Recognition of an iron-sulfur cluster assembly protein by a nanobody

The target is an iron-sulfur cluster assembly protein from Desmospora.

Target sequence: MEVIIEPNTHQRLMECRPTTDAALRLAALHEGCGCGATLLYEMNWDLPQPDDLRQEVGSITVVVDRESALYFDSTLQVEHLPDANGFSLKSANQIYLSNTAL

Starting nanobody, numbered sequentially along the chain: QVQLVESGGGLVQAGGSLRLSCAASGFTSSKGIFWWYRQAPGKEREWVAAIYTNSDRSWYADSVKGRFTISRDNAKNTVYLQMNSLKPEDTAVYYCNVAALDPSREFYSYWGQGTQVTVSA

Folding the sequences together gives this model.
């Protein structure tokens, strides 16, 4: 999994980051009881964990746990949405988050 | 049922090299990640390298970057760990793991039994 963050989005992420130790967590979570439950995607600041897959994109550390990594496509793009004051997460094939606050 | 069998461990002097192999059987998922973990005596198990089952994208722990290389041969259903410039602190039981989605998109993970690597000073 490769995460692409262009320079303008990178700058906005740095401005939103709550601490220098915070990483950008990408997560795929099961909603409900888990039997055929809907996947929910999240992007949020979090502390890195030992089993995370990590990618450094400039000064931003991106982390994803081993299970969540299987639900994302191989190339992801994080974009700042100035008009919505939020961020999107998508691949060529799917929009995971159309707009989320960080 | 997925089964993973590690081999290639042994005793080697510091600065030496070993190549571990992990033969996978029963694995048919198009989306998965093979992992190498290790566990030294008295320590928690830690990951050292990972690779996608269907691409060359790989990851390494900081402690092994530049010294270890993970690779796979899909024709042989085998994952490798090339370990160069070995240090005594690399002494551990090395475990192969696969984490994948089944056809129902349910997560599963299987572990091998491990292979001992011992690096003498």
């Amino acid at each position: 999994m490769e995460v692409i963050i262009e320079p303008n989005t990178h700058q906005r992420l740095m401005e939103c980051r709550p601490t220098t130790d915070a990483a950008l967590r990408l997560a795929a979570l099961h909603e409900g009881c888990g039997c055929g439950a809907t996947l929910l995607y999240e992007m949020n600041w979090d502390l890195p964990q030992p089993d995370d897959l990590r990618q450094e994109v400039g000064s931003i550390t991106v982390v994803v746990d081993r299970e969540s990594a299987l639900y994302f496509d191989s190339t992801l793009q994080v974009e700042h949405l100035p008009d919505a004051n939020g961020f999107s997460l998508k691949s060529a094939n799917q929009i995971y988050l159309s707009n989320t606050a960080l | 049922q997925v089964q993973l069998v590690e081999s290639g461990g042994g005793l080697v002097q510091a600065g030496g090299s070993l190549r571990l192999s992990c033969a996978a059987s029963g694995f048919t998922s198009s989306k998965g990640i093979f992992w190498w973990y290790r566990q030294a005596p008295g320590k928690e198990r830690e990951w050292v390298a990972a690779i996608y089952t269907n691409s060359d994208r790989s990851w390494y722990a900081d402690s092994v970057k530049g010294r270890f290389t993970i690779s796979r041969d899909n024709a042989k259903n085998t994952v490798y760990l090339q370990m160069n410039s070995l240090k005594p602190e690399d002494t551990a039981v090395y475990y192969c793991n696969v984490a994948a989605l089944d056809p129902s998109r349910e997560f599963y993970s299987y572990w091998g039994q491990g292979t001992q690597v011992t690096v003498s000073a």

All structures and effects of sequence changes described here are computed predictions, not measurements.

The first step makes the nanobody replacements R57->N/L101->P. R57, in CDR2, hydrogen-bonds to the backbone of target M1, while L101, in CDR3, rests against target L70 and Y71. The pair is predicted to be strongly deleterious, so the starting design remains the reference, the best design so far. No reliable complex emerges; proline may distort CDR3, but the two effects cannot be separated.

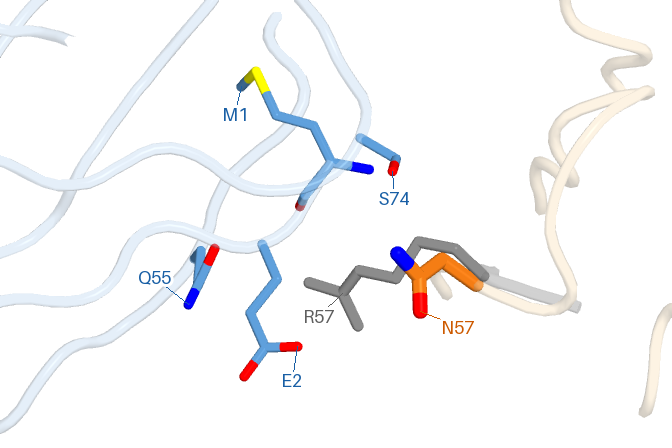
R57->N laid onto the earlier pose near target M1, E2, Q55 and S74, with the old side chain gray, the new orange and the target blue. Each close-up shows one of several predicted models, with close polar atoms joined by dashes; the text counts only contacts that most of the models share.

Next comes F107->Y/S109->D in CDR3, where F107 lies against target E67 and L70 and S109 hydrogen-bonds to target R66. This step is predicted to be beneficial and becomes the reference. Y107 keeps the packing and adds a hydrogen bond to R66, which D109 only grazes. The added hydroxyl and a negative charge near the arginine may both help.

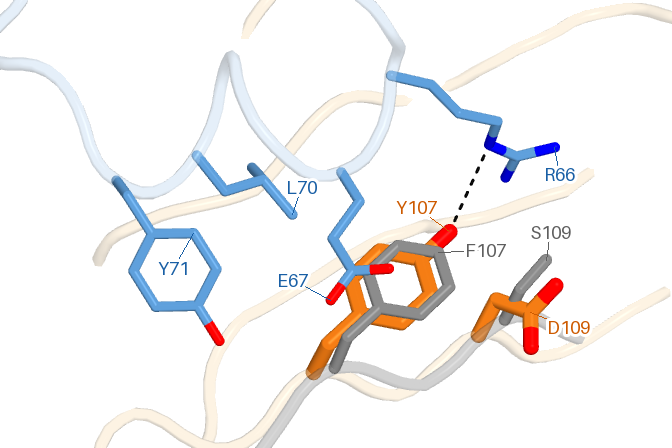
F107->Y/S109->D with target R66, E67, L70 and Y71.

R57->I/E106->D replaces the arginine bonded to target M1 and a CDR3 glutamate that brushes target G34 and Y71. The result is predicted to be strongly deleterious. I57 packs against target M1 and S74 without the hydrogen bond, and D106 has no stable contact. These modest differences do not explain so large a loss.

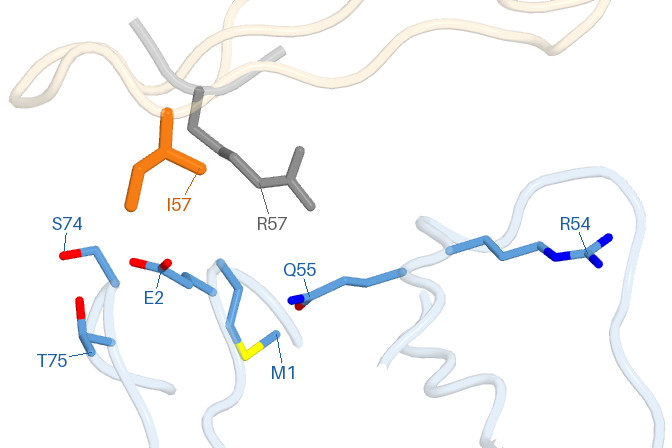
R57->I amid target residues including M1 and S74.

In G32->L/W59->L, the CDR1 glycine lightly touches target L70, and the CDR2 tryptophan covers target L53 and hydrogen-bonds to the backbone of target R54. The combination is predicted to be strongly deleterious, and the nanobody can no longer be placed with confidence. Crowding in CDR1 or loss of the broad indole ring could be responsible.

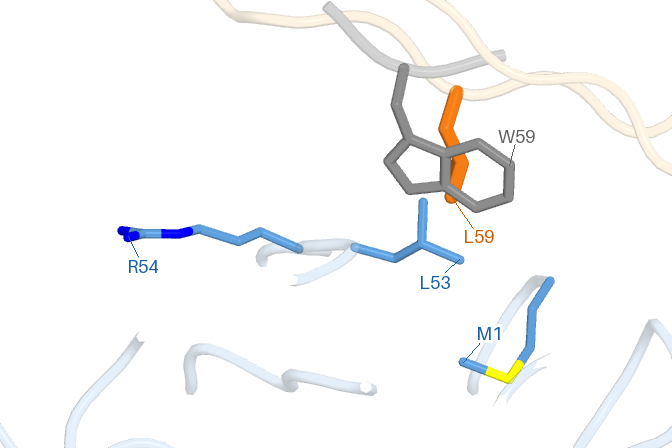
W59->L with target M1, L53 and R54.

R57->E/N97->E alters two hydrogen-bonding residues: R57, paired with the backbone of target M1, and N97 in CDR3, paired with target R66. A strongly deleterious effect is predicted, again without a reliable pose. Although glutamate complements arginine in charge, a longer, charged side chain may be hard to accommodate at position 97.

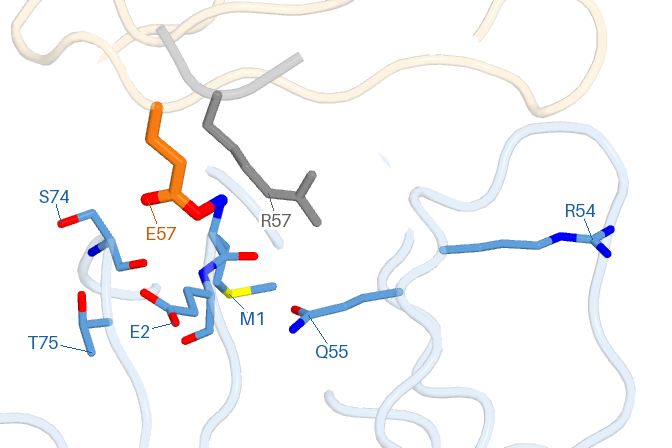
R57->E near target M1, E2, R54, Q55, S74 and T75.

Y52->E/R57->I changes two CDR2 residues that hydrogen-bond to the backbone of target M1, against which Y52 also packs. The step is predicted to be beneficial, and both replacements enter the reference. E52 keeps the backbone bond and adds one to target S74, while I57 packs against M1 and S74. Since I57 also appeared in an unfavorable pair, its value may depend on context: here it could supply the nonpolar contact that Y52 gives up.

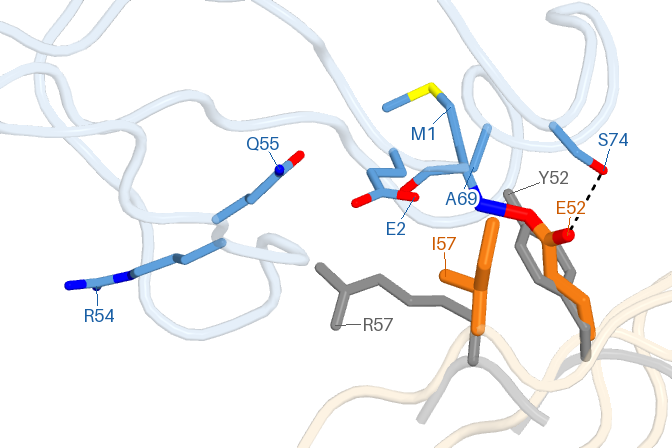
Y52->E/R57->I amid target residues including M1, A69 and S74.

With S55->D/Y107->F, the changes fall on a CDR2 serine that skims target S74 and the tyrosine lying on target E67 and L70. Together they are predicted to be deleterious. D55 gains a hydrogen bond to S74 and F107 retains the packing, so the contacts offer no clear explanation. The missing hydroxyl or the extra charge in CDR2 may be costly.

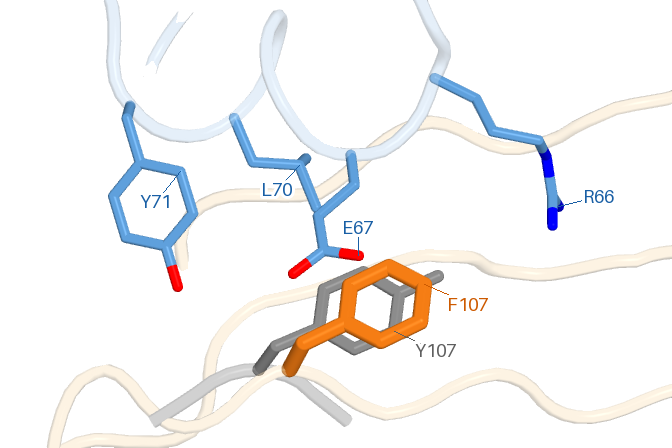
Y107->F with target R66, E67, L70 and Y71.

I33->M/L101->R involves two residues facing a target helix: I33 in CDR1 meets its L70, and L101 meets its L70 and Y71. The outcome is predicted to be strongly deleterious. M33 contacts target L53 instead, while R101 keeps both partners. Less cover for L70 and a charge on a hydrophobic patch are plausible causes.

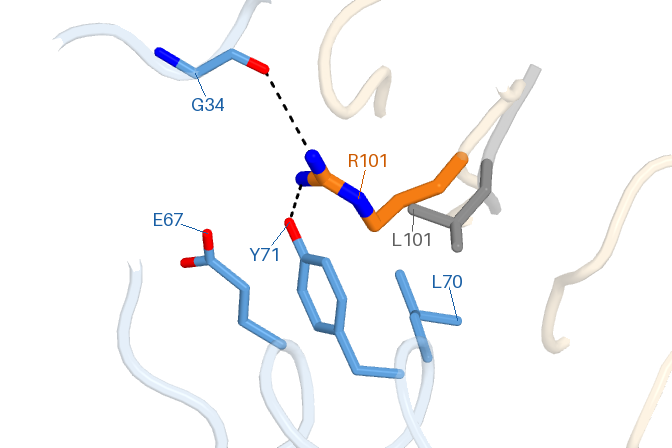
L101->R with target G34, E67, L70 and Y71.

E52->D/Y107->F shortens the glutamate bonded to target M1 and S74 and removes the hydroxyl from the ring on target E67 and L70. This is predicted to be deleterious. F107 packs as before, but D52 loses both hydrogen bonds, and nanobody framework residue W47 leaves target L53. Aspartate is probably too short to bridge M1 and S74, though F107 may share the blame.

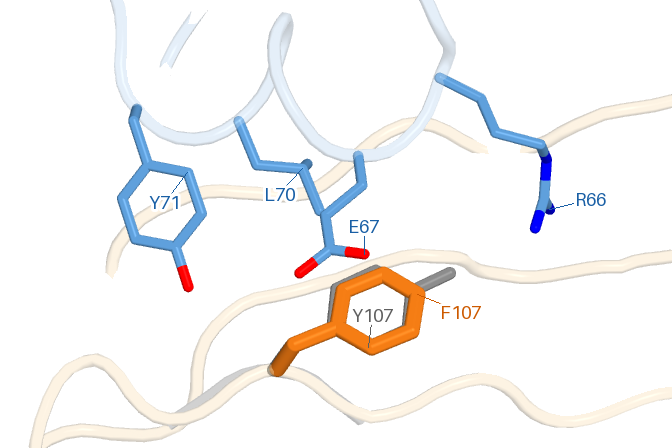
Y107->F beside target R66, E67, L70 and Y71.

The CDR1 step G32->A/I33->N concerns target L70, which G32 brushes and I33 packs against. It is predicted to be deleterious. Both new residues preserve those contacts, although nanobody W47 again loses target L53. A polar amide is likely a poorer partner for leucine than isoleucine is.

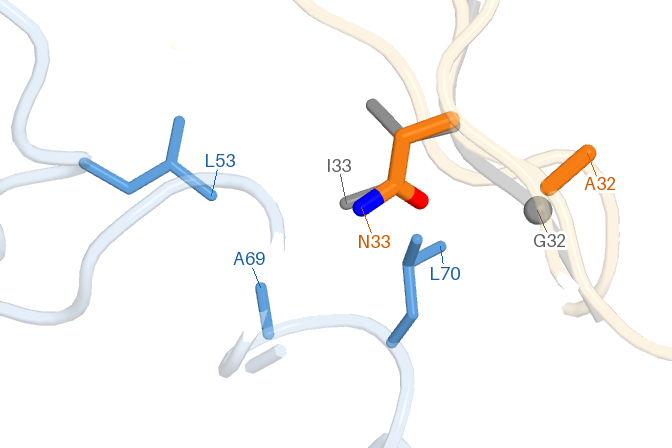
G32->A/I33->N with target L53, A69 and L70.

A50->F/A100->F enlarges two alanines, A50 in CDR2 at the edge of target L53 and A100 in CDR3 at the edge of target L70. The pair is predicted to be strongly deleterious. F50 now packs against L53, while F100 stays marginal. Nanobody W47 loses L53, I57 loses target S74, and W59 trades target M1 for Q55, suggesting that the added bulk displaces established contacts.

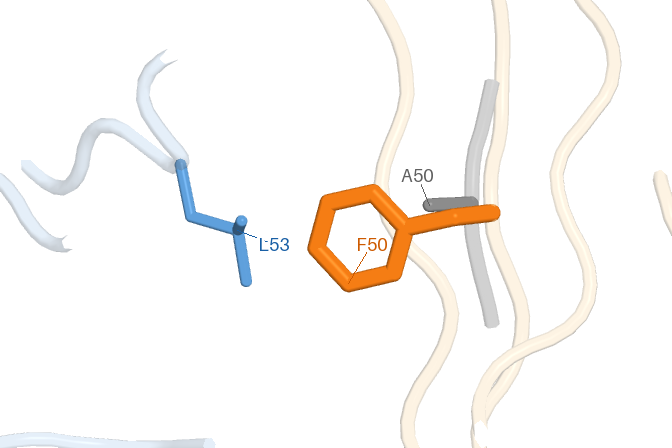
A50->F with target L53.

In A100->V/S104->R, both within CDR3, the alanine grazes target L70 and the serine has no persistent partner. The step is predicted to be beneficial and is carried forward as the reference. V100 still only grazes L70, and R104 makes no stable contact, so the contacts do not account for the gain. An effect on loop shape or overall charge is possible.

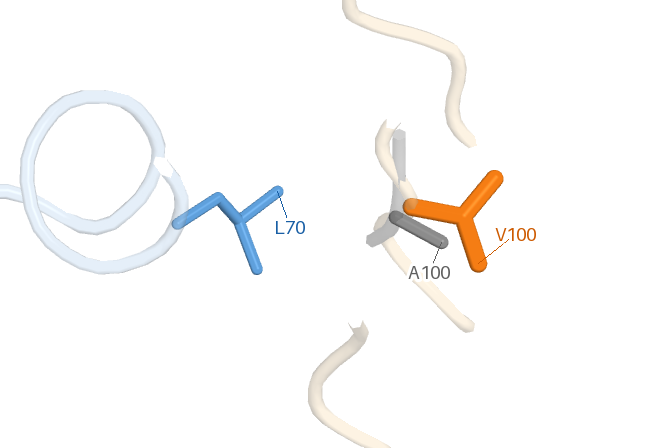
A100->V with target L70.

I57->V/L101->Q replaces the isoleucine on target M1 and S74 and the leucine on target L70 and Y71. The prediction is strongly deleterious. V57 retains only M1 and Q101 only Y71. New packing elsewhere, including nanobody A99 against L70, apparently cannot make up for the reduced nonpolar contact at these two sites.

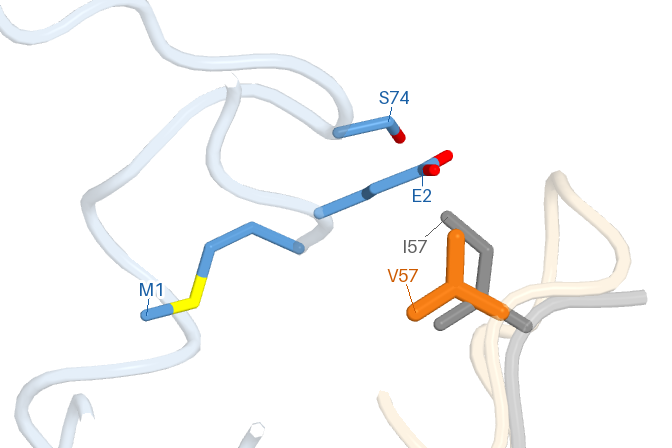
I57->V with target M1, E2 and S74.

E106->L/Y107->D changes a glutamate that skims target Y71 and the tyrosine that bonds to target R66 while covering E67 and L70. This is predicted to be deleterious. Neither new residue holds a contact. Despite some new packing elsewhere, nanobody K31 leaves L70 and nanobody R105 loses its backbone bond to Y71. Removing the ring probably loosens the fit around the helix.

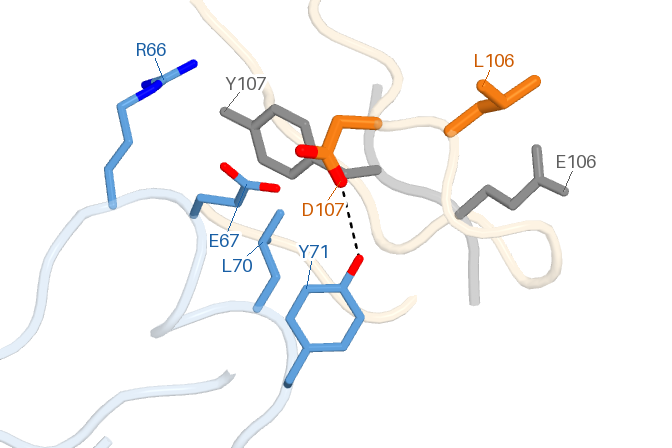
E106->L/Y107->D with target R66, E67, L70 and Y71.

I57->M/D109->T alters the isoleucine on target M1 and S74 and the aspartate that, in the current reference, forms a salt bridge with target R66. The step is predicted to be strongly deleterious. M57 meets target M1 and Q55, and T109 scarcely reaches R66. Nanobody W47 also loses its packing against target D51 and L53, and nanobody E52 its bond to S74. Both the missing charge pair and a disturbed CDR2 may contribute.

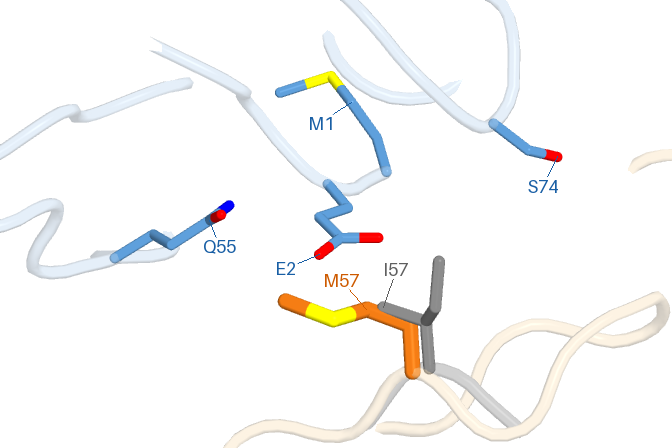
I57->M with target M1, E2, Q55 and S74.

W35->Q/W59->Y exchanges two tryptophans that share target L53; W35 in CDR1 also touches target R66, and W59 target M1. Their joint replacement is predicted to be strongly deleterious. Q35 hydrogen-bonds to R66 but leaves L53, while Y59 bonds to the M1 backbone and lies on target L53 and R54. Nanobody E52 and I57 lose their hold on target S74, and N97 its bond to R66. The new polar contacts seem a poor substitute for broad aromatic surfaces.

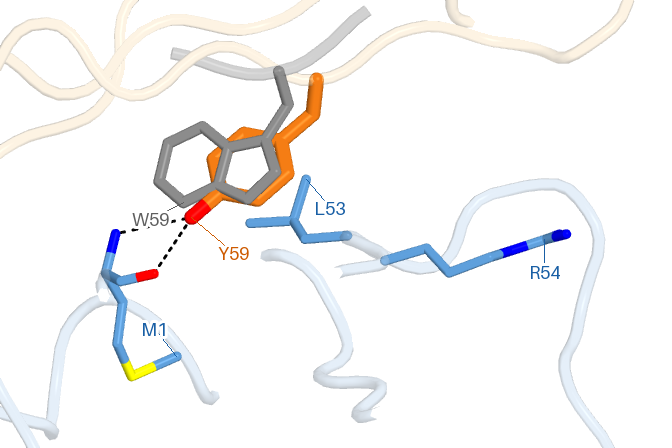
W59->Y with target M1, L53 and R54.

G32->S/N97->F replaces the glycine beside target L70 and the asparagine bonded to target R66. The effect is predicted to be roughly neutral, and the reference stands. S32 remains peripheral, and F97 packs against R66, which loses its polar links to nanobody Y107 and D109. New hydrogen bonds from framework Y37 and W47 to target D51 and P50, respectively, may offset the loss.

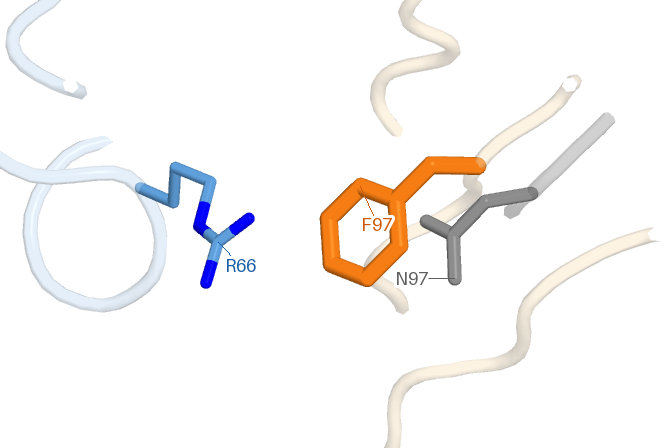
N97->F with target R66.

The best design overall carries Y52->E/R57->I/A100->V/S104->R/F107->Y/S109->D. It is predicted to be far better than the starting nanobody, with a confidently modelled interface.

Final sequence: QVQLVESGGGLVQAGGSLRLSCAASGFTSSKGIFWWYRQAPGKEREWVAAIETNSDISWYADSVKGRFTISRDNAKNTVYLQMNSLKPEDTAVYYCNVAVLDPRREYYDYWGQGTQVTVSA

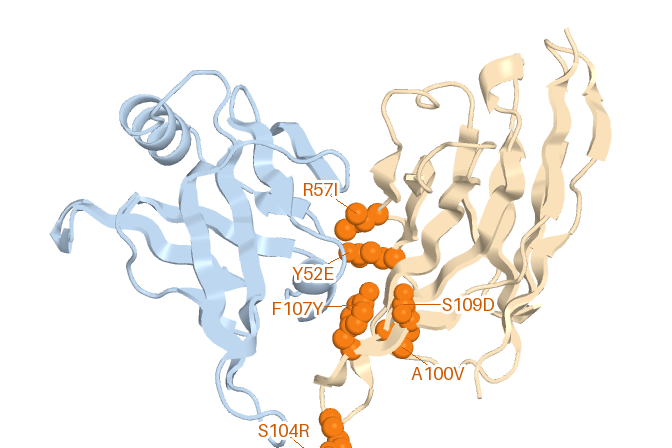
The final complex, with the target pale blue, the nanobody pale orange and side chains that differ from the start as orange spheres.

The predictions favor a binder that serves three parts of this target. The helix bearing L70 and Y71 suits nonpolar and aromatic cover from nanobody I33, L101 and Y107, flanked by K31 and R105. Target R66 suits hydrogen-bonding partners at nanobody positions 37, 97 and 107 and a carboxylate at 109, although phenylalanine at 97 is tolerated alongside S32. The surface formed by target M1, L53 and S74 suits nanobody tryptophans at 35, 47 and 59, with a glutamate at 52 paired with isoleucine at 57. Nanobody V100 and R104 are favored together without an evident contact role.

Because every step pairs two replacements, preferences at single positions remain inferences. With that limit, the predictions argue against polar residues at nanobody positions 33 and 101, smaller side chains at 35 and 59, large rings at 50 and 100 together, a shorter acid at 52, and giving up the tyrosine at 107 or the negative charge at 109.